# Fitting a nanobody to an IPExxxVDY family protein

A glutamate stands on a helix of our target, an IPExxxVDY family protein from a Cytophagales bacterium, and the starting nanobody's CDR3 loop hydrogen-bonds to it through its backbone. Beside it lie a hydrophobic patch and a polar loop.

Target sequence: MQYRSFTSMVKRSKLQIDYEYDFRVVGLIAAIKEYKLAWALNKQLHWRFIKEADHVLDFKADQRLVISHFAYLREHTGFRLLKNRAVEHTGQSRPFLIPERKNYDYWLLVYGDPLPSEFTALLEDLNHINWIQYCKEEPLEDLRSKDNLII

Starting nanobody: QVQLQESGGGLVQAGGSLRLSCTTSGLTSSIKAISWFRQAPGEEREFVGAIYWTTGTTDYADSVKGRFTISRDNAKNTFYLQMNSLKTEDTAVYYCAASRNSLGISRIDLDYWGQGTQVTVSS

The two are predicted to dock like this:
Amino acid sequence: MQYRSFTSMVKRSKLQIDYEYDFRVVGLIAAIKEYKLAWALNKQLHWRFIKEADHVLDFKADQRLVISHFAYLREHTGFRLLKNRAVEHTGQSRPFLIPERKNYDYWLLVYGDPLPSEFTALLEDLNHINWIQYCKEEPLEDLRSKDNLII
Amino acid sequence: QVQLQESGGGLVQAGGSLRLSCTTSGLTSSIKAISWFRQAPGEEREFVGAIYWTTGTTDYADSVKGRFTISRDNAKNTFYLQMNSLKTEDTAVYYCAASRNSLGISRIDLDYWGQGTQVTVSS
């Protein structure tokens, strides 16, 4: 999975309309720092989130979006945790990864084509984490900015 | 650490039934699901079915749905795979596996695996 960032930049900037969305996405409302949320997920769900390089998106007119990013990737399944509000280095006018959903603090990307029962159980597990006040799957077709989630 | 041990495998004629057991031991408080997989010679391991530890909800591969049933005992440390209407294509080594994650119970990247038990279905 190590080559997605370059591929996603190319796909977003050109005439390619066939993006591969091999994940589902859950919006999280959790008013805590990303490292504390990652820690809570690791402790309560026995995940192994590790801080990754920030997710960087370059847009026209010298606009840049820098998003804090954790990953827990296995051979066939995995998760990425992305902060919705950009880190302090985005002095341009793009403060959000998904601007049409500013109410979410984080996005959890879910890989591995889960069974319906697996996804339901995941949402239930997330809902029982004290720091997560709300979680909901957002259908990718409902997100205009969904290409920003491609790493 | 969680240990898993399968038992109950053997030789059975097509159309017959067999019940496999998976006994769990060790630090099981973190287990979310028990899954059954099988592997025929020269093939990759394939998902058979799973049961969630807390709720008892089950899922099955399409190839075994309606014929196989997963259950657990009252002490909640032994899980069963009841296999009915067996076919020769069900011949395989059967594995139980445990996951600490709600995701991936149908995938081979689970946390703990048993050693397997052979099931042979003759015509």
């Amino acid at each position: 999975m190590q080559y997605r960032s370059f591929t996603s930049m190319v796909k977003r900037s050109k005439l390619q309309i066939d993006y591969e969305y091999d994940f589902r996405v859950v919006g999280l409302i959790a008013a805590i720092k990303e490292y504390k949320l990652a820690w809570a997920l690791n402790k309560q769900l026995h995940w192994r989130f590790i801080k990754e390089a920030d997710h960087v998106l370059d847009f026209k007119a010298d606009q840049r979006l820098v998003i804090s990013h954790f990953a827990y990737l296995r051979e066939h399944t995995g998760f990425r945790l992305l902060k919705n509000r950009a880190v302090e280095h985005t002095g341009q006018s793009r403060p959000f990864l998904i601007p049409e959903r500013k109410n979410y603090d984080y996005w959890l990307l879910v890989y591995g084509d889960p069974l319906p029962s697996e996804f339901t159980a995941l949402l239930e597990d997330l809902n029982h984490i004290n720091w997560i006040q709300y979680c909901k799957e957002e259908p990718l077709e409902d997100l205009r900015s969904k290409d920003n989630l491609i790493i | 650490q969680v240990q898993l041990q399968e038992s109950g495998g053997g030789l059975v004629q097509a159309g017959g039934s067999l019940r496999l057991s998976c006994t769990t031991s060790g630090l099981t408080s973190s287990i979310k699901a028990i899954s059954w997989f099988r592997q025929a010679p020269g093939e990759e391991r394939e998902f058979v079915g799973a049961i969630y530890w807390t709720t008892g909800t089950t899922d099955y591969a399409d190839s075994v749905k309606g014929r196989f049933t997963i259950s657990r005992d009252n002490a909640k440390n032994t899980f069963y795979l009841q296999m009915n209407s067996l076919k020769t294509e069900d011949t395989a080594v059967y594995y139980c596996a445990a996951s600490r994650n709600s995701l991936g119970i149908s995938r081979i990247d689970l946390d703990y695996w048993g050693q397997g038990t052979q099931v042979t279905v003759s015509s």

Nothing here is measured: the structures are models, and every verdict on binding is a computational judgment of the modelled interface. Residues are numbered sequentially along each chain, without an antibody scheme. A script picks swaps in the binder, and each variant is compared with the parent sequence, the best design so far.

## 1. L103I

Leu103, in CDR3, rests on the target's Thr77, Phe79, Val110 and Pro114. Say we make it isoleucine: gain, loss or no real change?

A predicted gain. Ile103 keeps those neighbors and adds the target's Glu118 and Leu122, so branching nearer the backbone probably fits this mostly hydrophobic patch better. L103I joins the parent sequence.

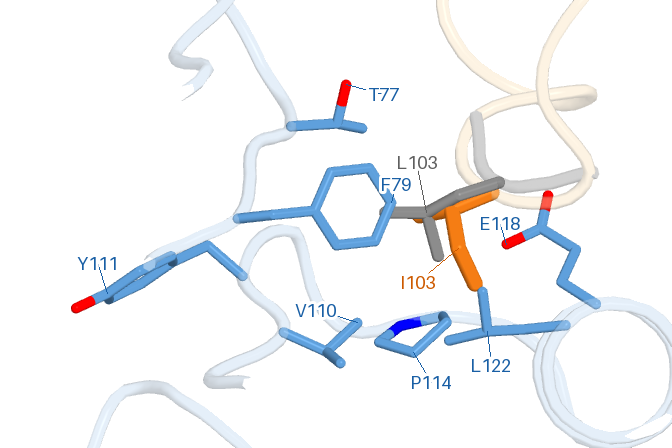
L103I near the target's Phe79, Val110 and Leu122, with the old side chain gray, the new one orange and target residues blue. The close-ups each come from a single predicted structure, whose polar contacts are dashed; the description keeps to bonds found in a majority of the models.

## 2. G104H/D109Y

In CDR3, Gly104's backbone bonds to the target's Glu118, while Asp109 hydrogen-bonds to its Arg74 and His76. Would these swaps make the complex more or less stable?

Less stable, the model says. His104 keeps the backbone bond and reaches the target's Thr77 and Tyr111, but Tyr109 finds no lasting partner. Losing the acid's hold on the polar loop may outweigh the additions.

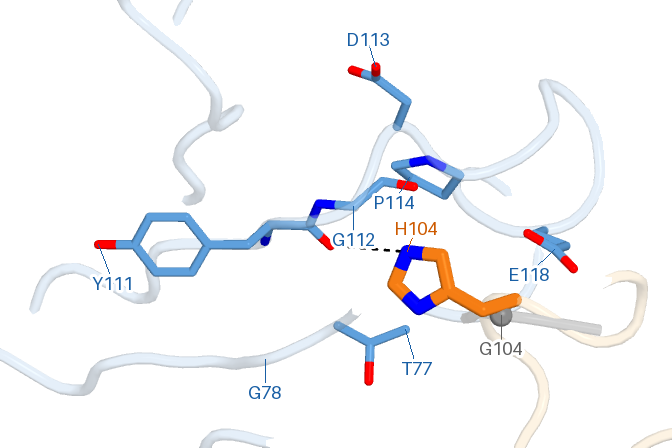
G104H beside the target's Thr77, Tyr111 and Glu118.

## 3. N101T

Asn101, also in CDR3, hydrogen-bonds to the target's Trp47 and Tyr72. Does threonine strengthen the hold?

No, predicted binding stays roughly level. Thr101 leans against both rings and the target's Phe79, and bonds to its Arg74. It looks like an even trade, and the parent sequence stands.

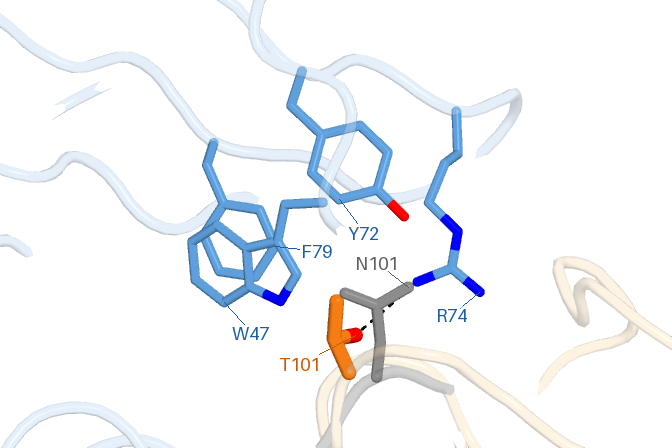
N101T among the target's Trp47, Tyr72, Arg74 and Phe79.

## 4. K32R/N101T/D109E

Lys32, in CDR1, forms a salt bridge with the target's Asp125; Asn101 and Asp109 hold the partners we just met. If only better binding earns a place, does this trio qualify?

It does, with a large predicted rise. Glu109 forms a salt bridge with the target's Arg74 and bonds to the backbone of Glu75, His76 and Thr77, despite Glu75's like charge. Thr101 sits as it did alone, while Arg32 only grazes Asp125 in this model. The longer acid's reach is a plausible explanation, though no variant isolates it. All three swaps carry forward.

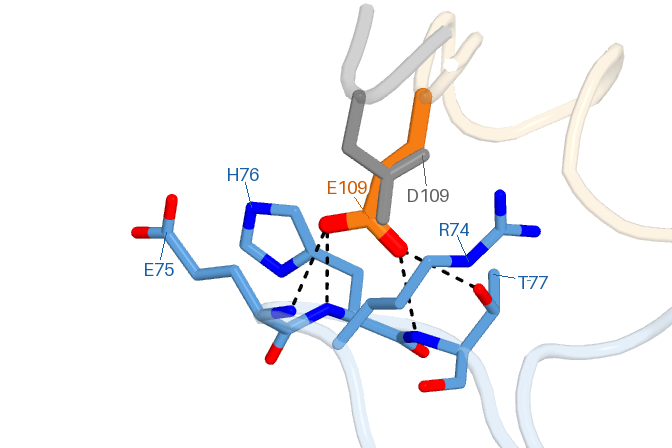
D109E along the target's Arg74, Glu75, His76 and Thr77.

## 5. T54S/I105V

Thr54, in CDR2, touches the target's Glu124 and bonds to Asp125; Ile105's backbone bonds to its Glu118. Say we trim a carbon from each: what happens?

Predicted binding improves. Ser54 keeps the same contacts, and Val105 keeps its bond while nestling against Glu118. Smaller side chains may settle more easily against the helix, but the contacts change too little to say which swap matters. Both enter the parent sequence.

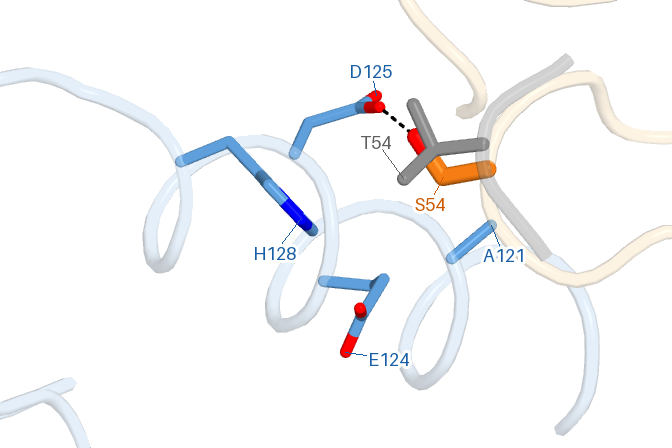
T54S near the target's Ala121, Glu124 and Asp125.

## 6. R32K/T55V

In the parent's current model, Arg32 forms a salt bridge with the target's Asp125, and CDR2's Thr55 lies against its Thr120, Ala121 and Glu124. Is the complex more or less stable with these swaps?

Less stable, by prediction. Lys32 touches Asp125 without the bridge, and Val55 loses Thr120. Either loss could be responsible.

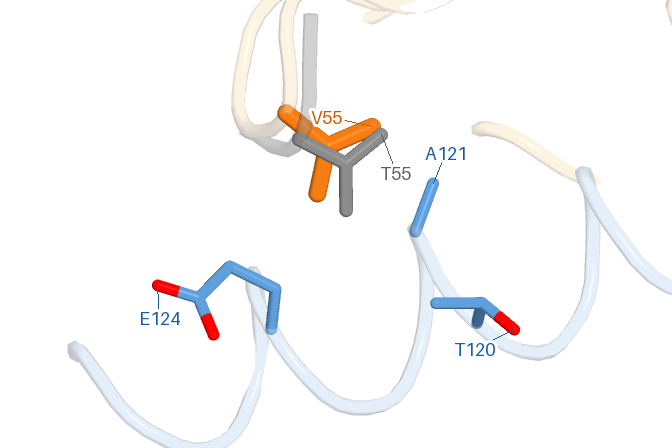
T55V beside the target's Thr120, Ala121 and Glu124.

## 7. I103R/G104L

Ile103 fills the target's hydrophobic patch, and Gly104 bonds to its Glu118. Do arginine and leucine tighten the grip?

No, predicted binding is far weaker. Arg103 gains a salt bridge to Glu118 but abandons the target's Thr77, Val110, Pro114 and Leu122. Leu104 keeps the backbone bond, while CDR1 loses the target's His46. A charge probably cannot replace snug nonpolar contact, though the leucine may also interfere.

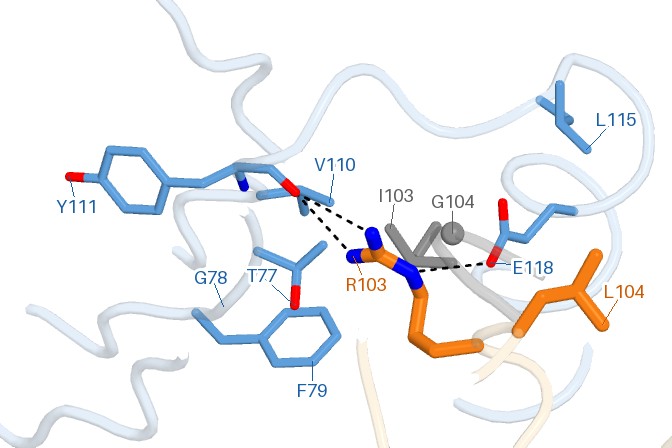
I103R/G104L near the target's Phe79, Val110 and Glu118.

## 8. R32K/I103Y/D111I

Flanking Ile103's patch, the binder's Arg32 and Asp111 form salt bridges with the target's Asp125 and Arg74, respectively. Does this variant make the cut?

It doesn't; predicted binding falls sharply. Tyr103 covers most of the patch and bonds to the backbone of the target's Tyr111, but misses Leu122. Lys32 hardly reaches Asp125, and Ile111 has no steady partner. Losing both bridges likely hurts, so the ring's own effect is unclear.

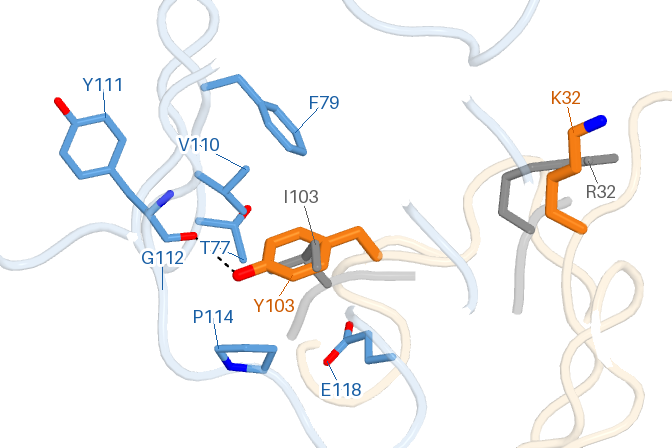
I103Y/R32K, with the target's Phe79, Val110, Tyr111 and Glu118.

## 9. S29T/S102R

Ser29, in CDR1, bonds to the target's His46. Ser102, in CDR3, hugs the target's helix, bonding to the backbone of Glu118 and Leu122. Gain, loss or neither?

A large predicted loss. The model cannot place the binder reliably, so there are no new contacts to read. Arginine may be too big for serine's close quarters, although S29T is never tested alone.

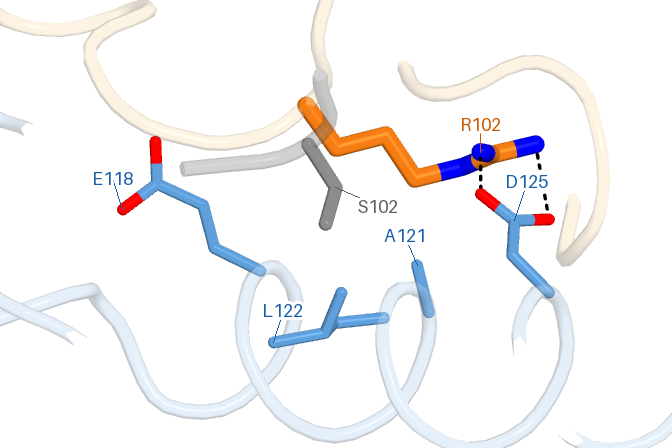
S102R beside the target's Glu118, Ala121, Leu122 and Asp125.

## 10. S54W/S99E/I103N

Ser54 meets the target's Glu124 and Asp125, CDR3's Ser99 just brushes its Arg74, and Ile103 occupies the patch. How stable is the complex after these swaps?

Far less stable in the prediction, with no trustworthy arrangement. Tryptophan could crowd the helix, and asparagine puts a polar group into nonpolar surroundings. Neither effect can be separated from the new charge at 99.

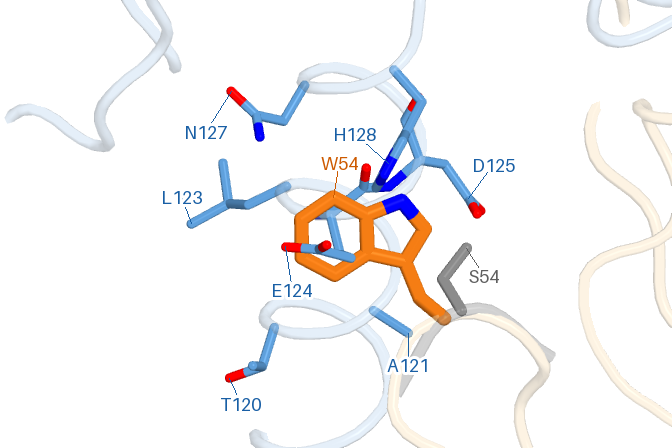
S54W, with the variant laid onto the parent's pose, near the target's Glu124, Asp125 and His128.

## 11. S30I/R100L/V105T

Ser30 touches the target's His46, and Val105 its Glu118. Arg100, in CDR3, bonds to the target's His46 and Trp47, close to the like-charged Arg48. Does this set strengthen binding?

No, it is predicted to weaken it. Ile30 keeps His46 and Thr105 adds a bond to Glu118, but Leu100 only skims the surface, and the binder's Leu27 and Ser29 let go of His46. Arginine's contacts may be worth more than its repulsion costs.

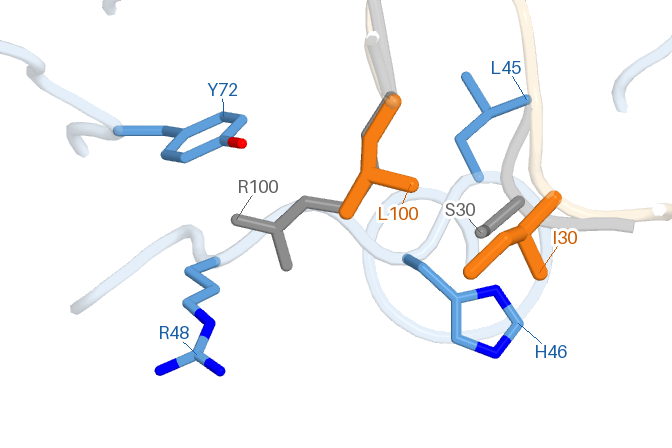
R100L/S30I near the target's Leu45, His46 and Arg48.

## 12. Y52S/V105Q

Tyr52, in CDR2, lies across the target's Ser117, Glu118 and Ala121, with Val105 also against Glu118. Does this pair earn a place?

No: predicted binding drops steeply, and the binder's position becomes uncertain. Serine probably cannot cover the helix as the ring does, and glutamine may fit poorly in valine's spot.

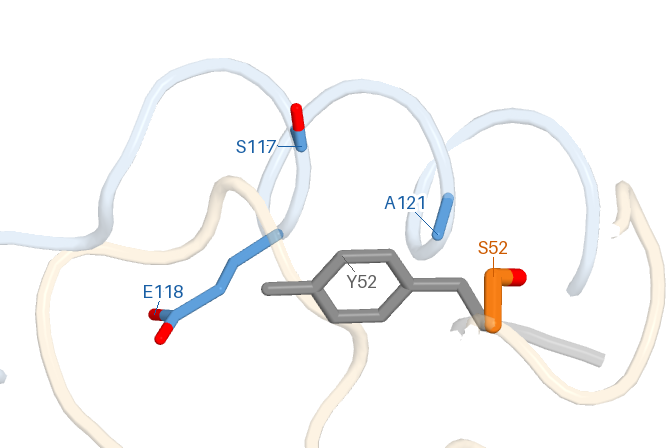
Y52S, with the variant laid onto the parent's pose, beside the target's Ser117, Glu118 and Ala121.

## 13. T55Q

Thr55 touches the target's Thr120, Ala121 and Glu124. Say it becomes glutamine: does anything change?

Predicted binding hardly moves. Gln55 keeps only a faint touch on Glu124, so these contacts seem dispensable. That hints that R32K mattered more in variant 6, although valine and glutamine need not behave alike. Thr55 stays.

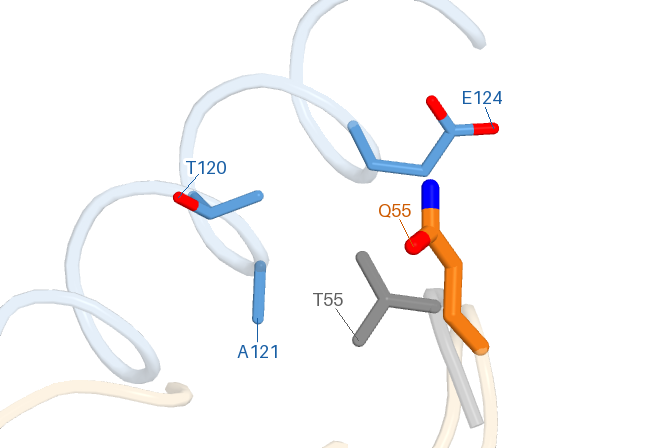
T55Q beside the target's Thr120, Ala121 and Glu124.

## 14. T101S/G104V/E109V

Thr101 contacts the target's Trp47, Phe79 and Arg74, Gly104 its Glu118, and Glu109 the loop from Arg74 to Thr77. More stable or less with these swaps?

Much less, as modelled. Val104 keeps its backbone bond, but Ser101 and Val109 scarcely reach the target. Valine cannot supply glutamate's side-chain hydrogen bonds, which likely explains part of the drop.

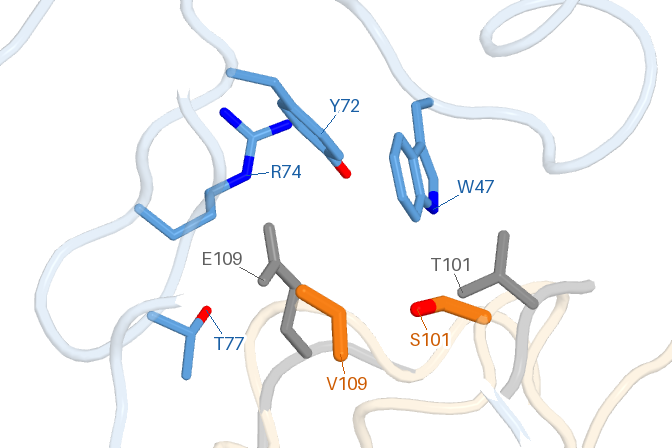
E109V/T101S, with the old binder laid onto the new pose, near the target's Trp47, Arg74 and Thr77.

## 15. T101Q/D111E

The binder's Thr101 and Asp111 both hold the target's Arg74, by hydrogen bond and salt bridge respectively. Do longer side chains hold on better?

No, computed binding weakens. Gln101 bonds to the target's His46, Tyr72 and Arg74, yet Glu111 loses the bridge and CDR1 sheds contacts. Lengthening an acid seems to help only where the geometry suits it.

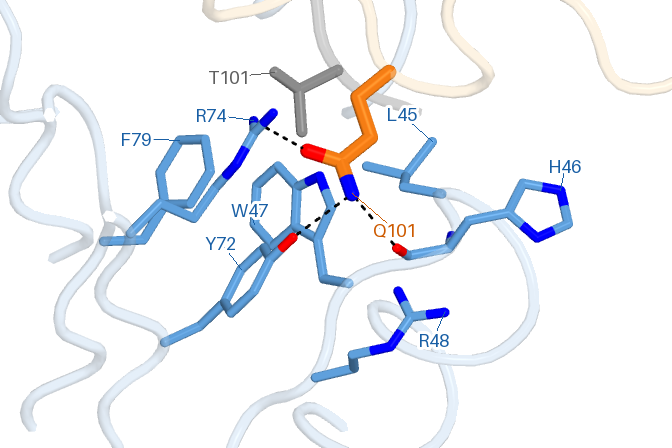
T101Q among the target's His46, Trp47, Tyr72 and Arg74.

## 16. T58N

Thr58, in CDR2, has only glancing contact with the target's Ser117. Does asparagine qualify as an improvement?

It doesn't; predicted binding is flat. Asn58 is just as peripheral, probably leaving little to gain or lose.

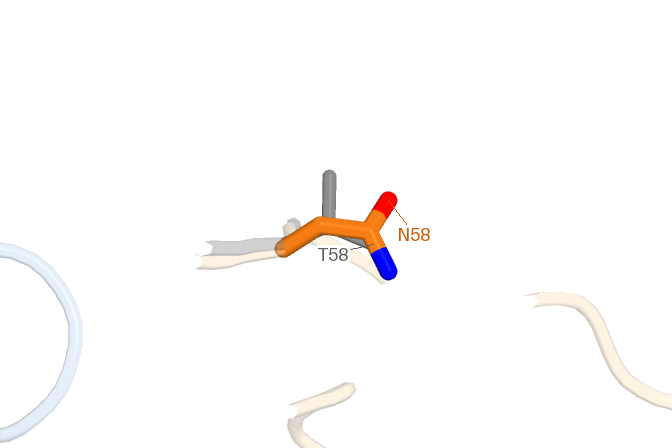
T58N, with no target residue close enough to draw.

## What this target wants

The best design is variant 5, carrying K32R/T54S/N101T/L103I/I105V/D109E. Its interface is confidently modelled, and its predicted binding is far better than the starting nanobody's.

Final sequence: QVQLQESGGGLVQAGGSLRLSCTTSGLTSSIRAISWFRQAPGEEREFVGAIYWSTGTTDYADSVKGRFTISRDNAKNTFYLQMNSLKTEDTAVYYCAASRTSIGVSRIELDYWGQGTQVTVSS

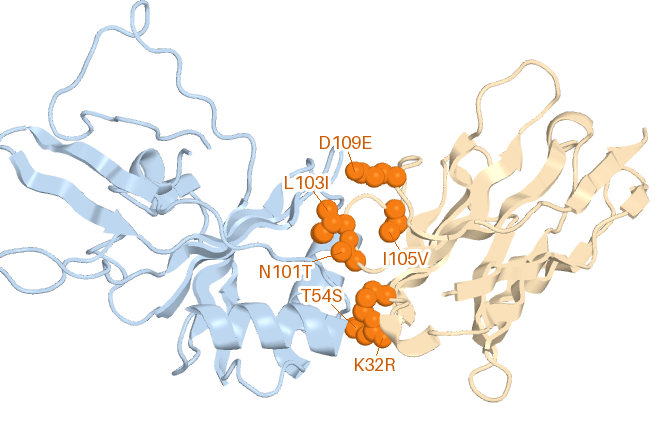
The final complex, target pale blue and binder pale orange, with side chains that differ from the start as orange spheres.

The predictions favor a branched, nonpolar isoleucine at binder position 103, filling the target's patch around Phe79, Val110 and Leu122. Of the swaps that carry forward, only this one improves predicted binding in a test by itself.

Along the target's helix, they favor the binder's Tyr52 ring and compact residues at 54, 102, 104 and 105, with the backbone of the last two bonding to Glu118. Around it, they favor polar anchors: binder Glu109 for the target's Arg74–Thr77 loop, Asp111 for Arg74, Arg32 for Asp125, and Arg100 for His46 and Trp47. Binder positions 55, 58 and 101 each tolerate an alternative.

The changes to avoid, judging from variants with several swaps, are charged or polar residues at 103, bulk against the helix, shrinking Tyr52, and hydrophobic replacements for the charged anchors.